What a viral head-closure protein asks of a two-helix binder

Our target is a head-closure protein from an unclassified member of the Caudoviricetes, the tailed phages, and the sequence here may be only one domain of it. Proteins of this kind help to close the filled phage head and connect it to the tail.

Target sequence: MGNLYTSSFTVWPAGVTDPNYGDIIYNAPTVFKGLFRQGGNLKLTDPKGQEFLPTSTFWSNLEVIAGELFTPNNGDLILRGDHRSADNPASLGAQQIRGQTIEDNSMFGEPVDYIFGTK

The site combines strands and loops. On the target's strands we find Leu35, Phe36, Arg37, Gln38, Trp59 and Arg80, with the acids Glu103 and Asp113 nearby. Around them lie the loop at the start of the chain, Met1 to Thr6, and a second loop containing Asn105, Met107, Phe108, Glu110 and Pro111. So the surface offers greasy patches, two arginines and a group of acids.

The binder is a minibinder, and two of its helices make the contacts.

Starting binder sequence: SDEEEIEQLEEWVQYYEVRIERFSEKFKEYEKLSRKASGEKKPKYEEYLRKIQAKIDEFEAELAEAEAELAAARRRLAQ

The predicted pose of the binder on its target:
């Protein structure tokens, strides 16, 4: 059986603002197996309930290559590729996840596709 | 870049090819079960087969689109 997810992407859980200096303190990233798609026709819904067409989507079964497993969520920073050693994801062009969905093929005994989109 | 686009498209071609292979294997397996089934189970297997075929058709359409985009990107890079 061949591999579905032949690429990778990195997610940094949403950081906090340092109350004394205003700098953003980023969390340690996790590298997931997955795929990256630019464009496409998949509409997502943001936290306010508004539909949008993402500029990029990231697809995964959440298998971890590096770091601790977690479920990415809106507001987390995401970037194509393995960036486990990066200290400043914003300077690399990482974007916030603005919407997410799943494609659940588990009724067929297949892995769930978790899909994260950026604006 | 065309190189990055080609890499992305090649990965998606593989994704759809693997999906089609897996769902086709499930189709064959459930076809056998459907032929052996009787009573209330048979219509459930037949509905499941229709759902599997619908997924295969969807993946095949996506594969065809990805292959066309890949061919176009490769032609651009070769110029």
């Amino acid at each position: 059986m061949g591999n579905l997810y032949t690429s990778s992407f990195t997610v940094w859980p949403a950081g906090v603002t340092d109350p004394n200096y205003g700098d953003i303190i980023y969390n340690a990233p996790t590298v997931f197996k997955g795929l990256f798609r630019q464009g496409g026709n998949l509409k997502l819904t943001d936290p306010k309930g508004q539909e949008f067409l993402p500029t990029s989507t990231f697809w995964s079964n959440l298998e971890v290559i590096a770091g601790e497993l977690f479920t990415p969520n809106n507001g987390d920073l995401i970037l194509r590729g393995d960036h486990r050693s990066a200290d400043n994801p914003a300077s690399l062009g990482a974007q916030q996840i603005r919407g997410q969905t799943i494609e659940d093929n588990s009724m067929f005994g297949e892995p769930v596709d978790y899909i994260f989109g950026t604006k | 870049s065309d190189e990055e686009e080609i890499e992305q498209l090649e990965e998606w071609v593989q994704y759809y090819e693997v999906r089609i292979e897996r769902f086709s294997e499930k189709f064959k397996e459930y076809e056998k079960l459907s032929r052996k089934a009787s009573g209330e189970k048979k219509p459930k297997y037949e509905e499941y087969l229709r759902k599997i075929q619908a997924k295969i058709d969807e993946f095949e359409a996506e594969l065809a689109e990805a292959e066309a985009e890949l061919a176009a990107a490769r032609r651009r890079l070769a110029q």

In helix 1, the binder's Trp12 and Tyr15 cover Leu35, Arg19 and Arg22 pair with the target's acids, and Phe23 sits by Phe108. In helix 2, Tyr48, Lys51, Ile52 and Lys55 surround that same Phe108. Everything I show you, structures and binding effects alike, is computed, and none of it has been measured in a laboratory.

The first mutant carries two edits in helix 1, Gln8 to Asp and Glu11 to Lys. It is superior by the score, so it becomes the best design so far. Gln8 rests on the target's Phe36 and Arg37 and hydrogen-bonds to the backbone of Gln38; Asp8 gives that up for a salt bridge with Arg80. Glu11 only grazes the surface, while Lys11 lies against Thr6 and Ser7. The binder's Glu7 also picks up Arg80, and its Glu69 pairs with Arg37. A likely reason is the better match of charge around Arg80, though the two edits can't be separated.

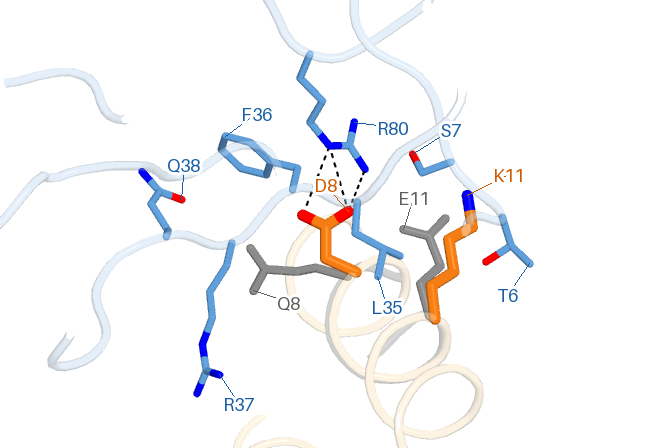
Gln8 to Asp and Glu11 to Lys, with the old side chains in gray, the new ones in orange and the target's Phe36, Arg37, Gln38 and Arg80 among the residues in blue. These views use one predicted model apiece and draw its polar contacts as dashes; the text counts only contacts that most of the models share.

Next, Lys11 goes back to Glu, together with an edit of Tyr16 to Phe. Predicted affinity decreases, and the best design so far stays in place. Glu11 loses its firm hold on the target's Thr6 and Ser7. Residue 16 touches Arg37 only lightly, with or without its hydroxyl. Further off, the binder's Glu7 loses Arg80 and Tyr48 loses part of its grip on the Met107 loop. Perhaps the longer, positive lysine simply suits this spot better than glutamate.

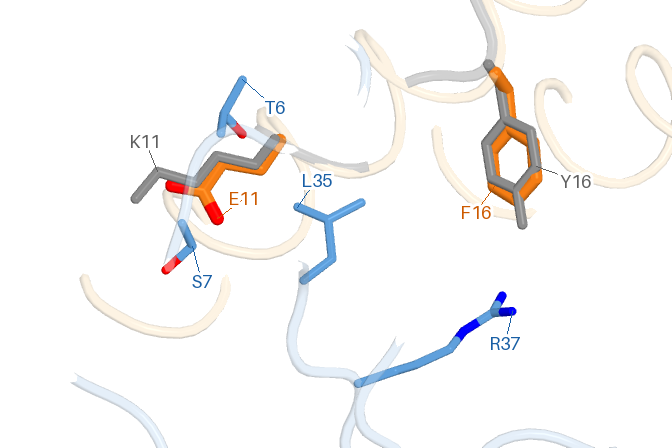
Lys11 to Glu and Tyr16 to Phe, near the target's Thr6, Ser7, Leu35 and Arg37.

Now two edits further apart on helix 1, Tyr15 to Met and Lys26 to Ala. The predicted effect is negative, and this mutant is set aside. Met15 still covers the target's Leu4 and Leu35 but has no hydrogen bond to Asp113. Ala26 loses everything Lys26 has: the contact with Phe108, the hydrogen bond to its backbone and the salt bridge with Glu110. Alanine is probably too short to reach this loop, but the share of each edit is unknown.

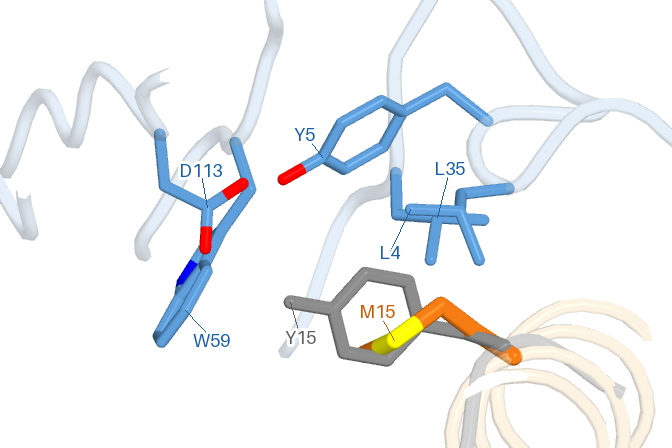
Tyr15 to Met, beside the target's Leu4, Leu35, Trp59 and Asp113.

The next pair is conservative on paper: Arg22 to Lys and Phe23 to Leu. It is predicted to destabilize the complex strongly, so neither edit is kept. Lys22 holds its salt bridge with the target's Glu110 but leaves Met1, Leu4 and the backbone of Gly2. Leu23 still meets Phe108 but no longer touches Asn105 or Glu110. Keeping the charge and the greasiness is not enough here, and I would infer that the lost bulk matters.

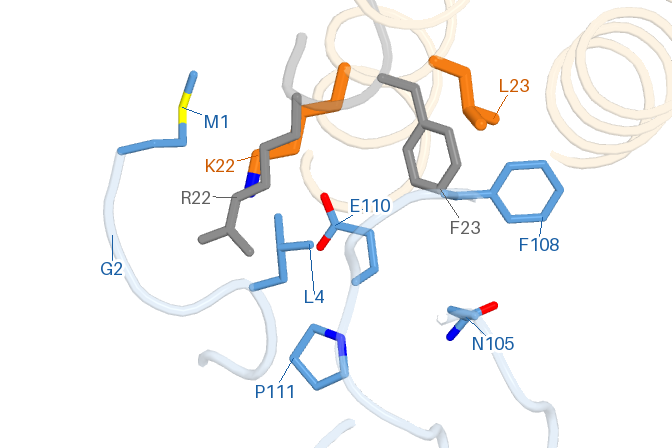
Arg22 to Lys and Phe23 to Leu, with the target's Met1, Leu4, Asn105, Phe108 and Glu110.

Another mutant combines Lys11 to Thr with Arg19 to Lys. By the score it is far inferior, and the best design so far is unchanged. Thr11 moves off the target's Thr6 and Ser7 and onto Leu35. Lys19 keeps Leu4 and its salt bridges with Glu110 and Asp113, but loses the hydrogen bond to the backbone of Pro111. Arginine can form more hydrogen bonds than lysine, which may be part of the story; the short, uncharged threonine may be the rest.

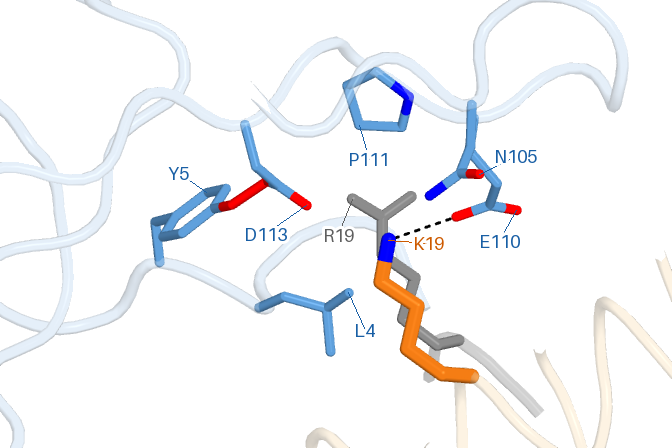
Arg19 to Lys, facing the target's Leu4, Glu110, Pro111 and Asp113.

Back to position 15, this time Tyr15 to Trp, with Glu65 to Asp in helix 2. The score hardly moves, and the edits are not carried forward. Trp15 gives up the hydrogen bond to the target's Asp113 but spreads over Leu4, Tyr5, Leu35 and Trp59. Residue 65 makes only light contact either way, first near Arg37 and then near Asn41. A plausible reading is that the wide aromatic surface makes up for the missing hydrogen bond.

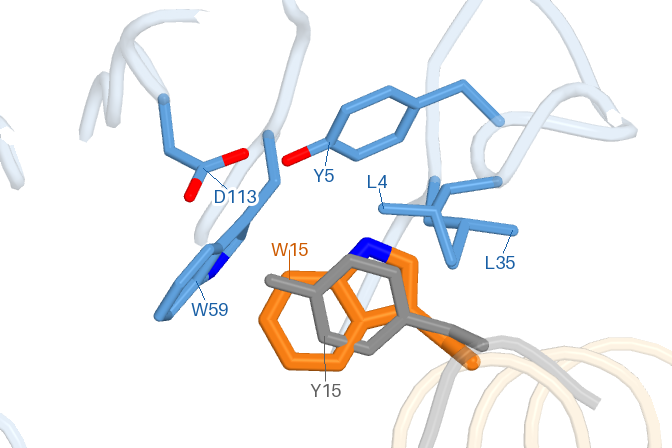
Tyr15 to Trp, among the target's Leu4, Tyr5, Leu35, Trp59 and Asp113.

Here Lys11 becomes Asn, and Lys26 becomes Gln. Predicted affinity decreases sharply, and we return to the best design so far. Asn11 does find a hydrogen bond to the target's Thr6 and a contact with Leu35. Gln26 keeps Phe108, including the hydrogen bond to its backbone, but loses the salt bridge with Glu110. Both edits remove a positive charge from a binder facing several acids, which may contribute, though the contacts alone don't account for so large a drop.

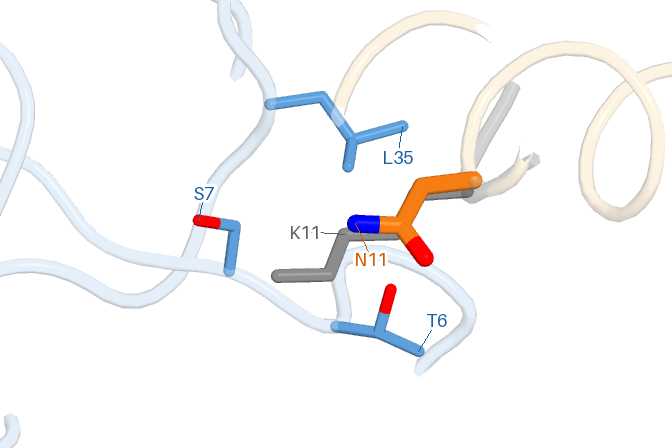
Lys11 to Asn, near the target's Thr6, Ser7 and Leu35.

The next mutant has Glu7 to Lys and Tyr15 to Phe. It is inferior by the score, and it goes no further. Lys7 has no steady contact, whereas Glu7 pairs with the target's Arg80. Phe15 keeps Leu4 and Leu35 and adds Tyr5, but without a hydroxyl it can't hydrogen-bond to Asp113. The clearest suspect is the lysine, since it sets a positive charge near a positive arginine.

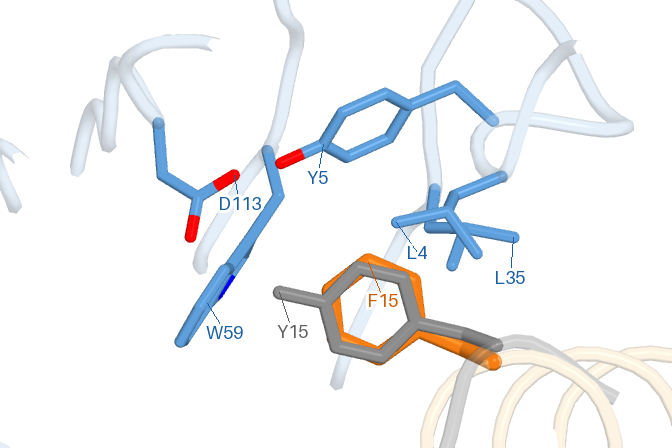
Tyr15 to Phe, with the target's Leu4, Tyr5, Leu35, Trp59 and Asp113.

Now we try Glu5 to Gln and Ala66 to Val, one edit in each helix. The predicted effect is positive, and this mutant takes over as the best design so far. The direct contacts are modest: Gln5 comes near the target's Gln38, and Val66 brushes Arg37. Elsewhere, the binder's Asp8 now also touches Phe36 and Glu65 hydrogen-bonds to Asn41, while Lys26 lets go of Glu110. These small changes don't clearly explain the gain, and we can't say which edit brings it.

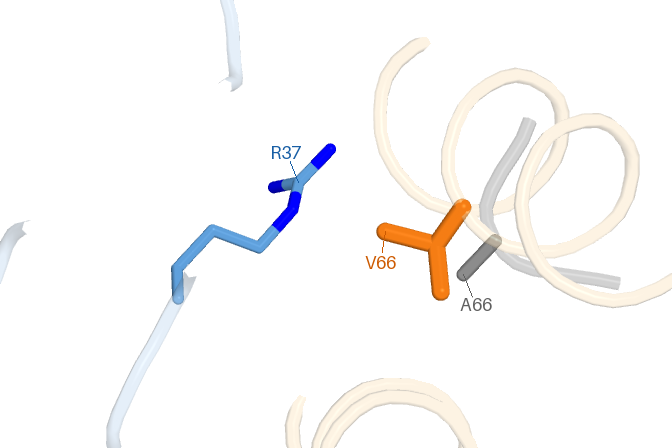
Ala66 to Val, close to the target's Arg37.

On this new background come Pro43 to Ala and Glu60 to Lys. The two designs are level by the score, so the edits are dropped. Neither position touches the target before or after. The binder's Asp8 loses Phe36 and Glu65 loses Asn41, with no visible cost. Distance from the target is the simplest explanation.

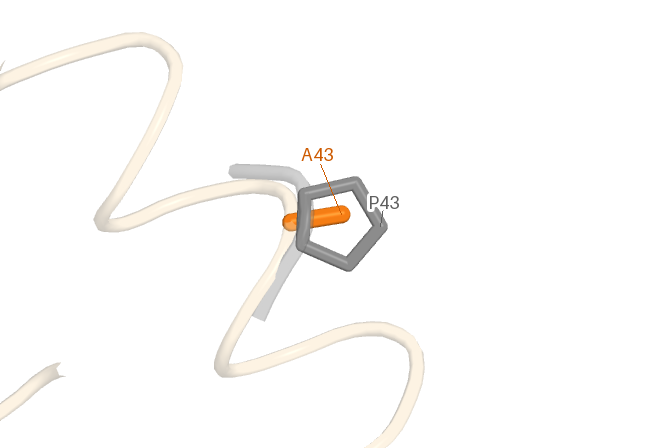
Pro43 to Ala, a position with no target residue close enough to be drawn.

Consider Tyr48 to Met, made with Glu67 to Gln. The predicted effect is close to nil, and the best design so far keeps its tyrosine. Met48 loses the hydrogen bond to the backbone of the target's Met107 yet still covers Met107 and Phe108. Residue 67 touches nothing in either form. Lys26 regains its salt bridge with Glu110. Methionine is greasy enough for this patch, which may be why the lost hydrogen bond goes unnoticed.

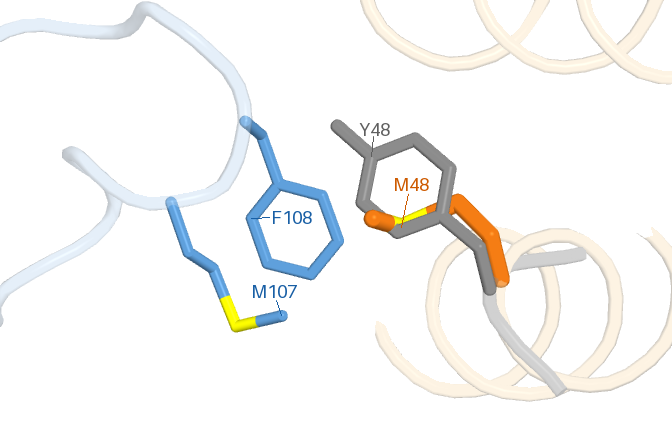
Tyr48 to Met, against the target's Met107 and Phe108.

Two more helix 2 edits follow, Ile52 to Ala and Glu69 to Gln. Together they are predicted to destabilize the complex, and they are left behind. Ala52 still reaches the target's Phe108, with a smaller side chain. Gln69 replaces a salt bridge to Arg37 with a hydrogen bond. Less greasy surface and a lost charge pair would both fit the decline, but nothing here tells them apart.

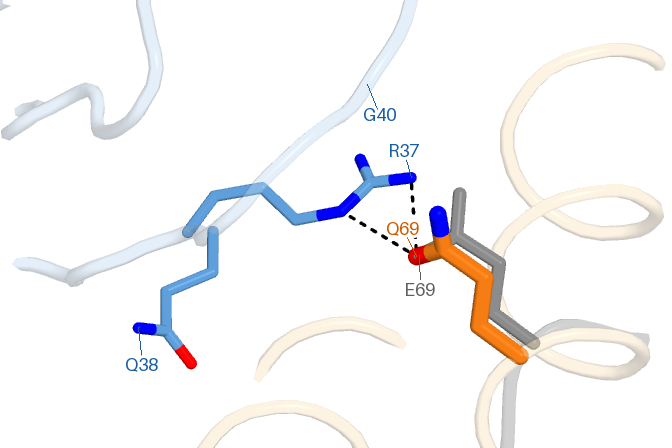
Glu69 to Gln, near the target's Arg37, Gln38 and Gly40.

Next, aromatic rings replace two lysines: Lys11 to Phe and Lys55 to Tyr. By the score this mutant is far inferior, and the best design so far stands. Before the edits, Lys11 lies on the target's Thr6, while Lys55 hydrogen-bonds to Asn105 and rests on Phe108. Afterwards the prediction no longer settles on a trustworthy placement, so there are no new contacts to interpret. Two positive charges are gone, but the cause stays open.

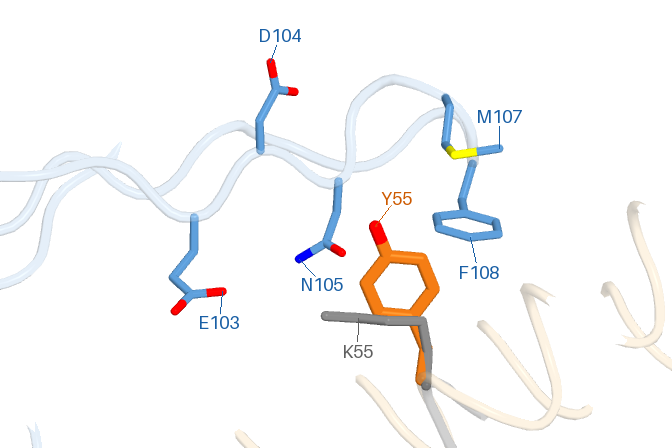
Lys55 to Tyr, laid onto the earlier design's pose beside the target's Glu103, Asn105, Met107 and Phe108.

Here Phe59 becomes Leu, and Val66 returns to Ala. Predicted affinity decreases, so both original residues stay. Leu59 loses a light touch on the target's Asn105, and Ala66 still just brushes Arg37. The larger shifts are in helix 1, where Trp12 leaves Phe36, Gln14 leaves the backbone of Asn3 and Tyr15 leaves Asp113. Smaller side chains at 59 and 66 might let the helices shift, but that is only a guess from size.

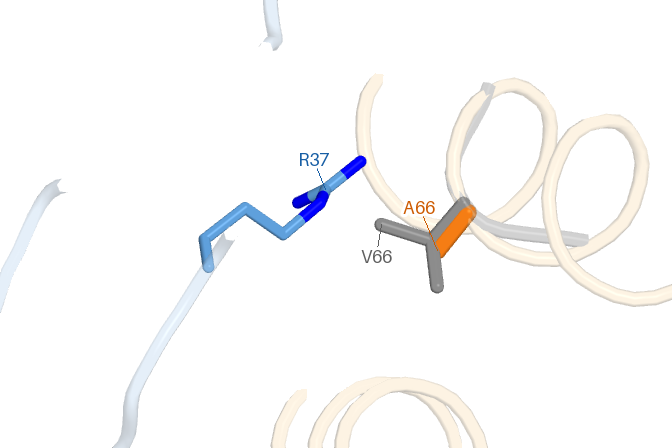
Val66 to Ala, close to the target's Arg37.

Tyr48 to Met comes round again, now with Glu65 to Asp. The score stays about where it was, and nothing is carried forward. Met48 again covers the target's Met107 and Phe108 without the hydrogen bond. Asp65, one carbon shorter than glutamate, loses Asn41. Lys26 again recovers Glu110. As before, greasy contact seems to be enough at position 48.

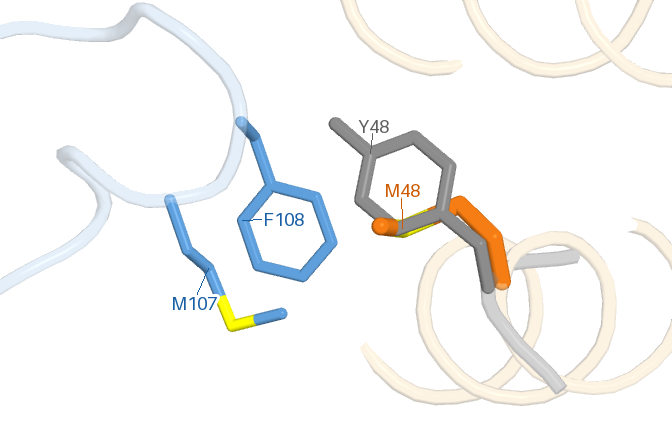
Tyr48 to Met, against the target's Met107 and Phe108, in the mutant that also carries Glu65 to Asp.

Then Tyr15 to Phe is tried with Phe59 to Tyr. The mutant is inferior by the score, and the best design so far holds. Phe15 touches Leu4, Tyr5, Leu35 and Trp59 on the target but loses Asp113, and Tyr59 only grazes Glu103 and Asp113. The missing hydrogen bond may count, although Trp15 lacks it too and scores level, perhaps because its ring system is larger.

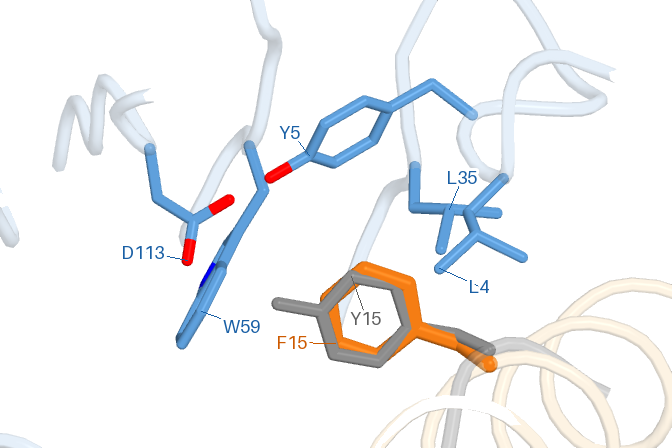
Tyr15 to Phe, among the target's Leu4, Tyr5, Leu35, Trp59 and Asp113.

That was the last mutant. The overall best is the one that adds Gln5 and Val66 to Asp8 and Lys11, and it is superior to the starting design by the score.

Final binder sequence: SDEEQIEDLEKWVQYYEVRIERFSEKFKEYEKLSRKASGEKKPKYEEYLRKIQAKIDEFEAELAEVEAELAAARRRLAQ

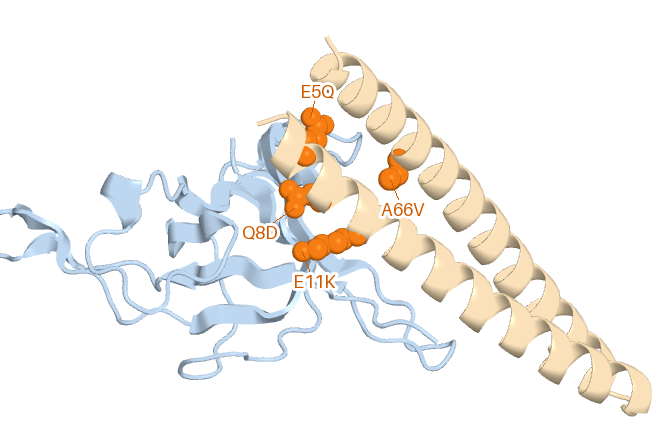
The whole final complex, with the target in pale blue, the binder in pale orange and the side chains that differ from the start as orange spheres.

So what does this target want from a binder? The predictions favor acids facing Arg80 and Arg37: Glu4, Glu7 and Asp8 for the first, Glu69 for the second. They favor lysine at 11, where Glu, Thr, Asn and Phe all come out lower, though always alongside another edit. Position 15 wants a broad aromatic: Tyr or Trp, while Phe and Met appear only in weaker mutants. Trp12, never edited here, covers the greasy strand patch.

Toward the acids, keep arginine at 19 and 22, since lysine at either place appears only in much weaker pairs. Around Phe108, keep Phe23 and Ile52 large and greasy; position 48 accepts Tyr or Met. Lysine at 26 and 55 looks the safer choice, but the salt bridge from Lys26 to Glu110 comes and goes without tracking the score. Val66 is in the better design each time it is compared with Ala, again never alone.

What to avoid is a positive charge beside Arg80, and shortened side chains where the binder meets the loops. Positions that never touch the target, such as 43 and 60, offer little to gain.